The target is an ABM domain-containing protein from Pseudomonas: MSSTASNSIRIRAAQGRADELGEHLNQLLATLRQAPGCLGYELRRDHLDPQRWSVHGQWRSAAEMQAHFNLPAAQGFIDLLARRLACALDFDH

The starting binder is a nanobody (VHH) of 115 residues: QLQLVESGGGLVQAGGSMRLSCAASRNVVINYVGWHRQAPGKQRELVAKITSGGTDYADSVKGRFTISRDNTKNTVYLQMNSLKVEDTAVYYCAAFVPSEWKLYWGQGTQVTVSS

Here is the predicted structure of the unmutated complex.
């Protein structure tokens, strides 16, 4: 079994837009899940702060995850700032 | 870790100009750079960005602000002209490093525009 890898994005919704953000994130993830080696992307809403959403990806290998790390894959999340659906983003892996 | 250090903020009269700088601590591939701001009591908002698709600006600053980048100095600039009191905010730079899957933020620089 090759080693698996994971990545994440944490998003803070703009004021009053947390539900709309969640709908948008679901649409983004549908495309991202099709990437080669993707085992899944999970979307969660923080129970203590409902303005916060998190996205967690799981990958068959680090190499396939690393190939996914490009601006087109990230651009949908970064554009949430320009569209004022989000006021903060944090990418990690 | 990449560090982004903003500078150039301060106090300026309305109608004046100011240039902000954001220096990156390492020479890494960066595909997105942007300036954001947060005024007292408000949420952080995008001001200007550079991507491979070009530059883009918030409507409130179009024609007054210009974002630019000097890759030889690993530095991003925000030229702010015709400043208004409503431009008063803490300004943050942001940079996305694809190889690290990381969006880095600076600590911010205060811009205060007095009438």
């Amino acid at each position: 079994m090759s080693s698996t890898a994971s990545n994440s994005i944490r998003i803070r919704a703009a004021q009053g837009r947390a539900d709309e953000l969640g709908e948008h994130l679901n649409q983004l993830l549908a495309t991202l899940r099709q990437a080669p080696g993707c085992l899944g992307y999970e979307l969660r809403r923080d129970h203590l702060d409902p303005q916060r959403w998190s996205v967690h990806g799981q990958w068959r290998s680090a190499a396939e995850m690393q190939a996914h790390f490009n601006l087109p894959a990230a651009q949908g999340f970064i554009d949430l700032l320009a569209r004022r659906l989000a006021c903060a983003l944090d990418f990690d892996h | 870790q990449l560090q982004l250090v903003e500078s150039g903020g301060g106090l300026v009269q309305a109608g004046g100009s100011m240039r902000l700088s954001c220096a990156a601590s390492r020479n890494v591939v960066i595909n997105y750079v942007g300036w954001h701001r947060q005024a007292p009591g408000k949420q952080r908002e995008l001001v200007a960005k550079i991507t491979s698709g070009g530059t883009d600006y918030a409507d409130s600053v179009k024609g007054r602000f210009t974002i630019s980048r000097d890759n030889t100095k690993n530095t991003v600039y925000l030229q702010m002209n015709s400043l208004k009191v409503e431009d008063t905010a803490v300004y943050y730079c942001a940079a996305f490093v694809p190889s690290e899957w990381k969006l880095y933020w600076g600590q911010g620089t205060q811009v205060t525009v007095s009438s």

The site spans target helices bearing Phe69, Ile78 and Leu81, strands bearing Ile9, Leu89 and Phe91, and loop residues including Arg84 and His93. The nanobody meets it with all three CDR loops and part of its framework. Numbering runs sequentially along each chain, without an antibody scheme. All structures and outcomes here are computed predictions, plausible but untested by experiment. Each mutant is built from and compared with the working design, the best binder up to that point.

The mutant with Tyr32→Trp in CDR1 and Leu103→Glu in CDR3 is predicted to bind far worse. Originally, binder Tyr32 rests on target Ile78, and binder Leu103 on target Leu89 and Phe91. The mutant cannot be placed reliably. A charge against hydrophobic residues is probably costly, though the larger ring may also contribute.

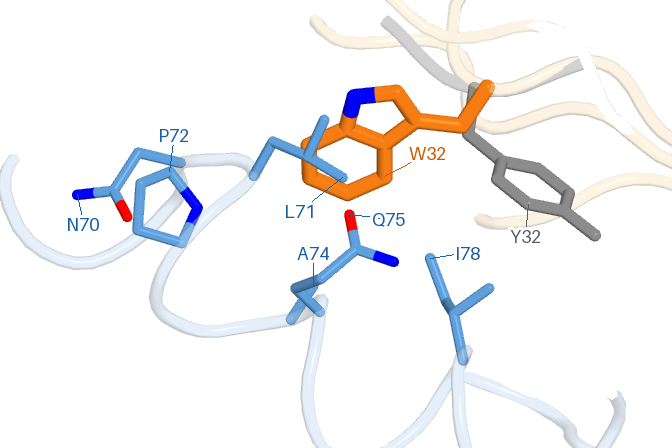
Tyr32→Trp is laid onto the earlier pose, with the old side chain gray, the new one orange and target residues, including Gln75 and Ile78, blue. These views use one predicted model apiece and draw its polar contacts as dashes; the discussion ignores those that don't recur across predictions.

With Trp101→Tyr in CDR3, predicted binding is far worse. The tryptophan lies against a broad patch including target Ile9, Phe69, Ala73, Ala74 and Phe91, and hydrogen-bonds to the backbone of target Ser8. Tyrosine bonds to target Asn7 instead and loses both alanines, suggesting a poorer fit to this largely nonpolar patch.

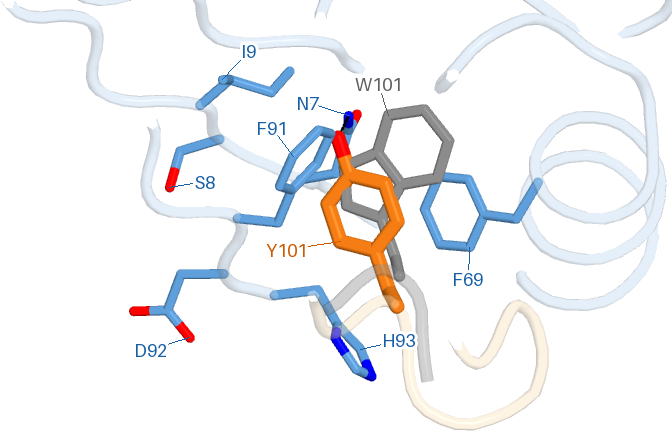
Trp101→Tyr is shown with target Asn7, Ile9, Phe69 and Phe91.

Pairing Glu100→Asp with Trp101→Ser gives a mutant predicted to bind far worse. In the working design, binder Glu100 hydrogen-bonds through its backbone to target His93. No dependable pose emerges after the swaps, plausibly because serine leaves most of the tryptophan's space empty, although the two effects are not separated.

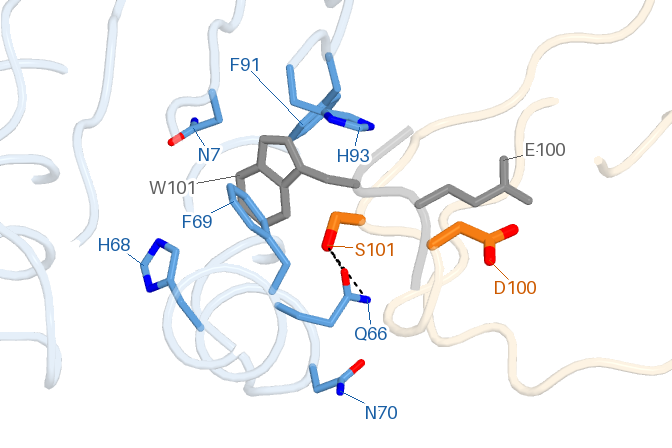
Trp101→Ser and Glu100→Asp appear with target Phe69, Phe91 and His93.

Pro98→Gln and Trp101→Gln together make predicted binding far worse. Binder Pro98, in CDR3, only grazes target Phe69 and Asn70, so the tryptophan has much more contact to lose. The mutant's position is uncertain, but a flexible amide seems a poor substitute for an aromatic ring.

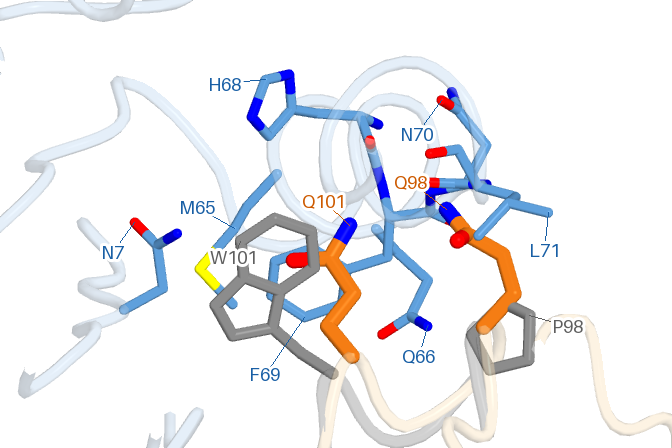
Trp101→Gln and Pro98→Gln are laid onto the earlier pose near target Phe69 and Asn70.

The Glu100→Thr mutant is predicted to bind worse. The backbone bond to target His93 survives, while binder Gln43 in the framework loses its hydrogen bond and packing with target Gln15. Contacts at the swapped position do not explain the decline.

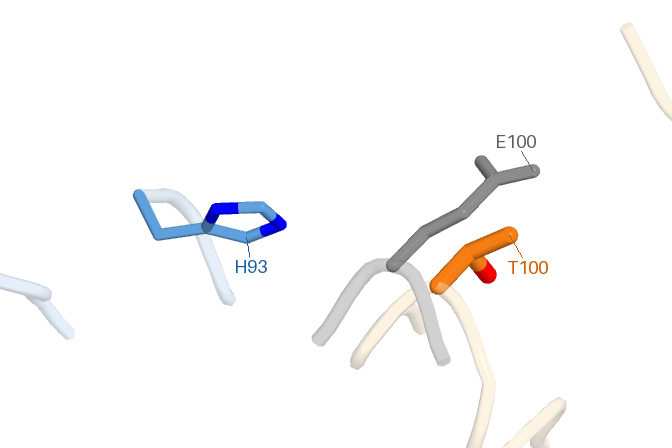
Glu100→Thr is shown beside target His93.

With Pro98→Leu and Trp101→His, the nanobody is predicted to bind far worse. No reliable pose remains. Histidine is aromatic but smaller and more polar than tryptophan, so it may cover target Phe69 and Phe91 poorly. The leucine's share is unknown.

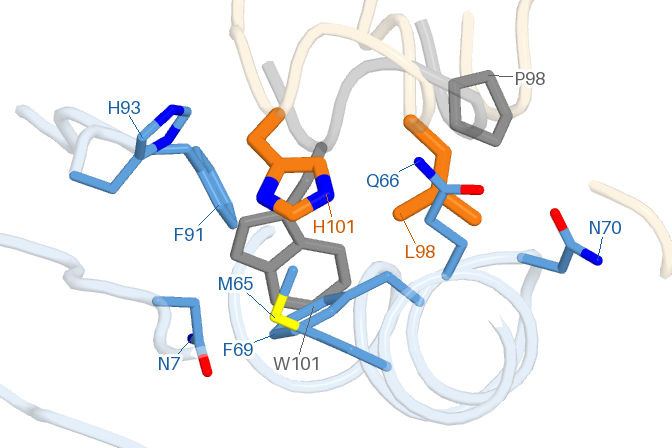
Trp101→His and Pro98→Leu appear with target Phe69, Asn70 and Phe91.

Combining Asn31→Asp in CDR1 with Pro98→Glu leaves predicted binding far worse. Binder residue 31 nearly loses contact with target Leu71, while the glutamate meets target Asn70 and Leu71 and bonds to the latter's backbone. Binder Trp101 loses its bond to target Ser8 and its packing with target Ile9 and Asp92, which may outweigh those additions.

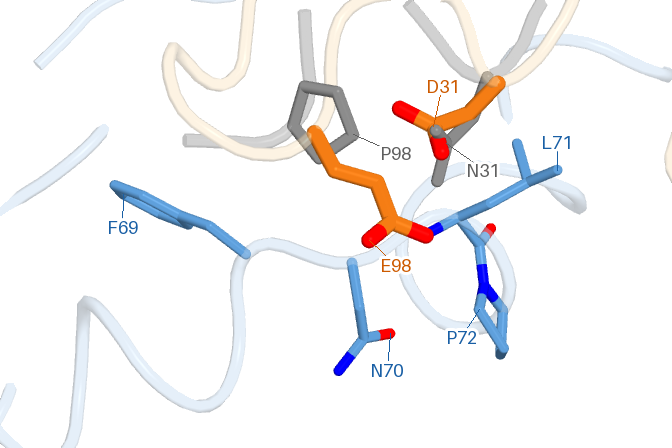
Pro98→Glu and Asn31→Asp are shown with target Asn70 and Leu71.

The Pro98→Arg mutant is predicted to bind better and becomes the working design. Where proline made only glancing contact, arginine reaches target Gln75 with a hydrogen bond. Binder Tyr32 also gains target Leu81, and binder Leu103 gains target Ile78. These gains appear to outweigh the losses, which include salt bridges from binder Glu45 and Lys49 to target Arg84 and Asp79, respectively.

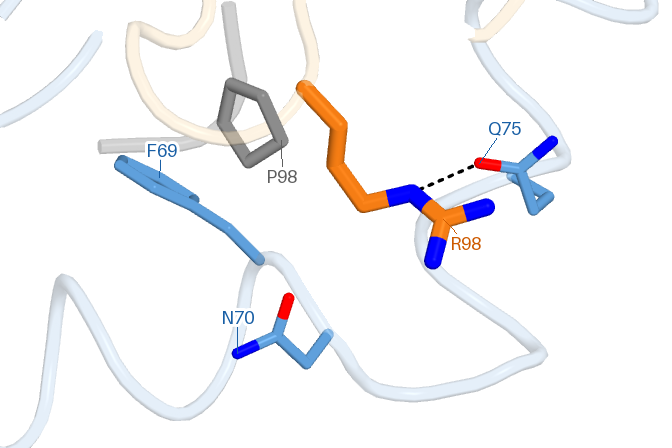
Pro98→Arg appears with target Phe69, Asn70 and Gln75.

Swapping Glu100→Asp makes predicted binding worse. The charge and the backbone bond to target His93 remain, but binder Ser99 loses its backbone bond to target Gln66. The shorter side chain may shift the loop, a cost apparently not repaid by a new bond from binder Lys49 to the backbone of target Ala82.

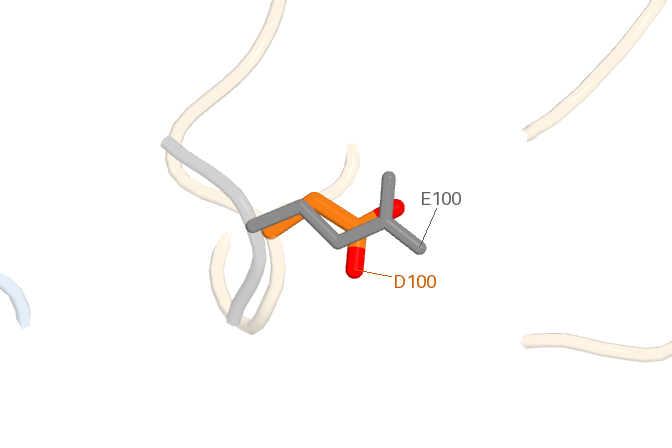
Glu100→Asp is shown with no target residue close enough to draw.

The CDR2 mutant carrying Asp56→Leu and Tyr57→Glu is predicted to bind worse. Both original residues brush target Arg84, and neither replacement holds a steady contact. Binder Glu45 regains its salt bridge and binder Arg98 bonds to the backbone of target Asn70, but binder Tyr32 loses target Leu81. These mixed changes offer no clear cause.

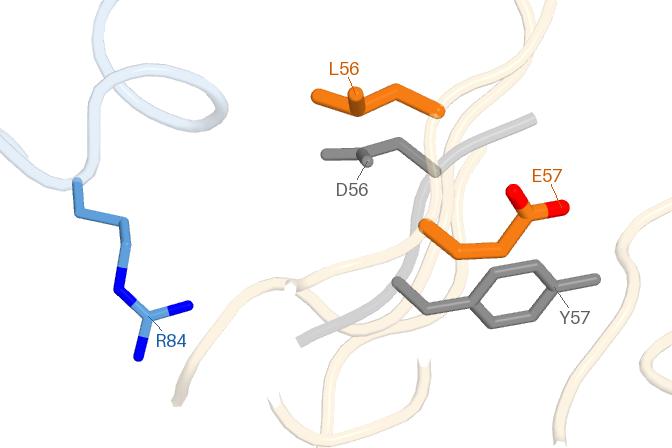
Asp56→Leu and Tyr57→Glu appear beside target Arg84.

For Tyr32→Ile with Lys102→Val, predicted binding is far worse. The tyrosine spans target Ile78 and Leu81, whereas the CDR3 lysine now only skims target Asp90 and Phe91. The mutant has no trustworthy pose. Losing the ring is a plausible cause, but neither swap is tested alone.

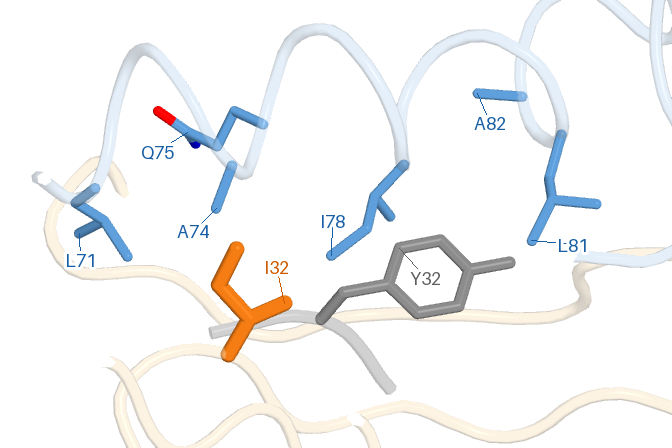
Tyr32→Ile is shown with target Ile78, Leu81 and Ala82.

A mutant combining Tyr32→Val and Ser99→Asp is predicted to bind far worse. Its placement is unresolved. Valine may be too short to span target Ile78 and Leu81, and aspartate may disturb the loop where binder Ser99 bonds through its backbone to target Gln66.

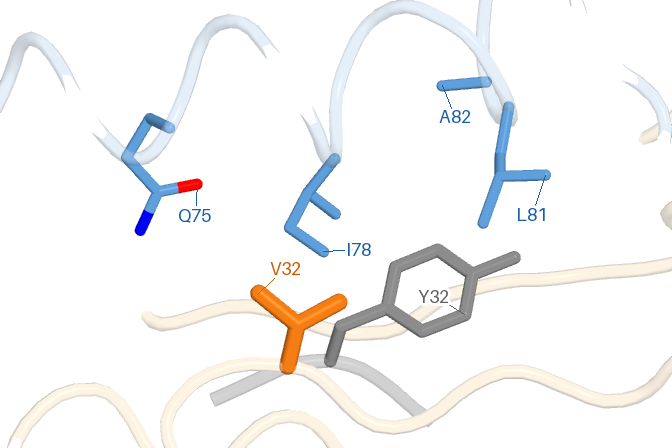
Tyr32→Val appears with target Gln75, Ile78 and Leu81.

With Phe96→Leu in CDR3, the nanobody is predicted to bind far worse. Phenylalanine sits against target Ile78 and Phe91, and leucine yields no dependable complex. Since both are hydrophobic, this position probably also needs the size or flat face of a ring.

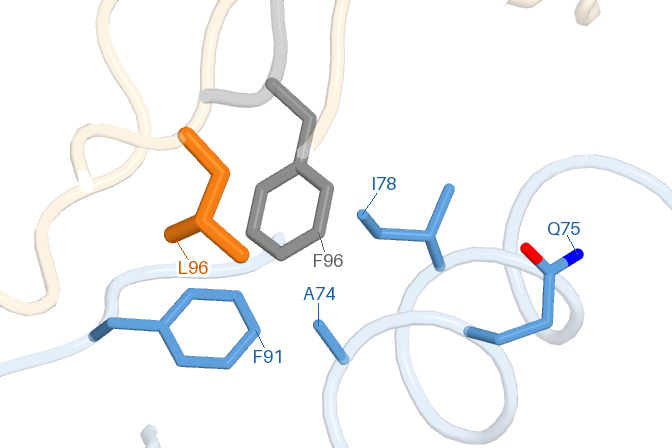
Phe96→Leu is shown with target Ile78 and Phe91.

The mutant with Ala58→Asp in CDR2 and Trp101→Phe is predicted to bind better, and both swaps enter the working design. Aspartate forms a salt bridge with target Arg84, which alanine scarcely reached. Phenylalanine gives up target Asp92 and His93 but keeps the nonpolar contacts with target Ile9, Phe69, Ala74, Phe77 and Phe91, where a ring without tyrosine's hydroxyl may sit comfortably. Binder Arg98 loses its bond to target Gln75. Either swap, or both, could supply the gain.

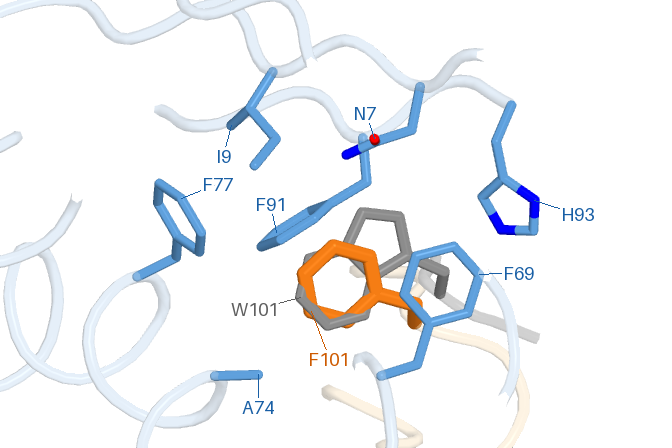
Trp101→Phe appears with target Ile9, Phe69, Phe77 and Phe91.

Thr51→Asp in CDR2 and Phe96→Trp together make predicted binding better, and both are carried forward. Tryptophan keeps target Ile78 and Phe91 and extends to target Gln75, to which binder Arg98 bonds again. Threonine had no steady contact, and its replacement sits near the like charge of target Asp79. Binder Tyr32 and Lys49 lose contact with target Ala82. The larger ring is the likelier benefit, but its effect is not isolated.

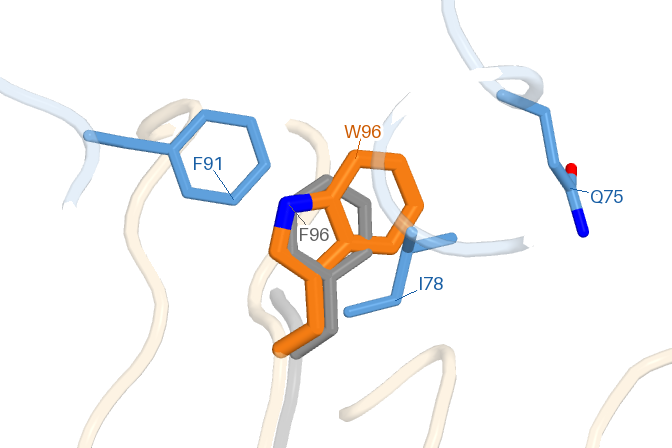
Phe96→Trp is shown with target Gln75, Ile78 and Phe91.

The Phe101→Thr mutant is predicted to bind far worse. Threonine retains target Phe69 and hydrogen-bonds to target His93, but abandons target Ile9, Ala74, Phe77 and Phe91. Binder Asp56 also loses a salt bridge to target Arg84. The new polar bonds apparently cannot replace the ring's hydrophobic contact.

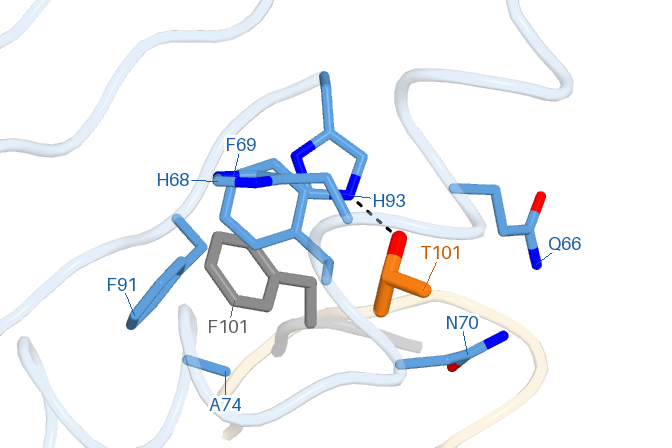
Phe101→Thr appears with target Gln66, Phe69, Phe91 and His93.

With Tyr32→Glu and Asp58→Ala, predicted binding is far worse. One swap replaces the ring resting on target Ile78 with a charge, and the other removes an acid paired with target Arg84. Both could hurt, and the mutant's pose is too uncertain to say more.

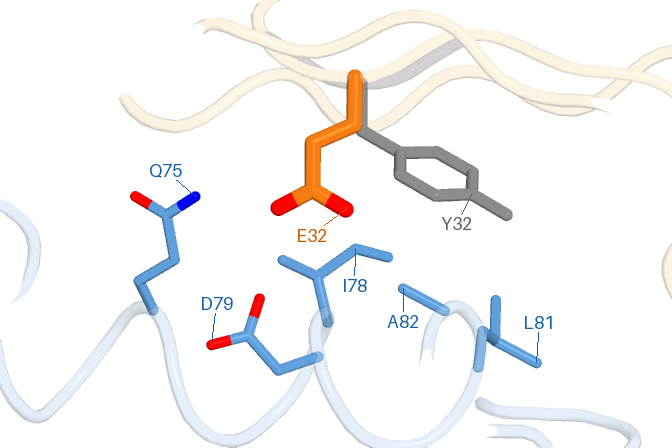
Tyr32→Glu is laid onto the earlier pose near target Ile78, Asp79 and Leu81.

The best design overall carries Thr51→Asp, Ala58→Asp, Phe96→Trp, Pro98→Arg and Trp101→Phe, and is predicted to bind far better than the start. Its sequence is: QLQLVESGGGLVQAGGSMRLSCAASRNVVINYVGWHRQAPGKQRELVAKIDSGGTDYDDSVKGRFTISRDNTKNTVYLQMNSLKVEDTAVYYCAAWVRSEFKLYWGQGTQVTVSS

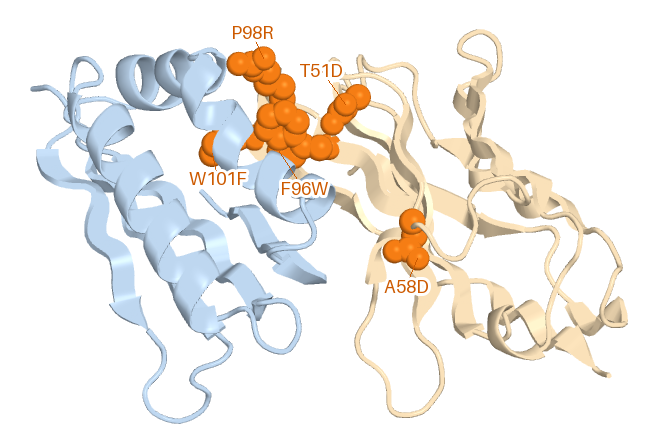
The whole complex shows the target in pale blue and the binder in pale orange, with side chains that differ from the start as orange spheres.

Against this target, the predictions favor aromatic CDR3 side chains on the hydrophobic surface around target Phe69, Ile78 and Phe91. Binder positions 96 and 101 each suit phenylalanine or tryptophan, with Trp96 and Phe101 in the best design. Binder Tyr32 and Leu103 extend this cover and appear worth keeping, though they are only ever replaced alongside another swap. Around that core, the predictions favor binder Arg98 within reach of target Gln75, glutamate at binder position 100, and binder Asp56 and Asp58 paired with target Arg84. On the binder, they disfavor leucine at 96, aspartate or threonine at 100, and small or polar side chains at 101, including tyrosine. Charges placed against the hydrophobic surface are probably also best avoided.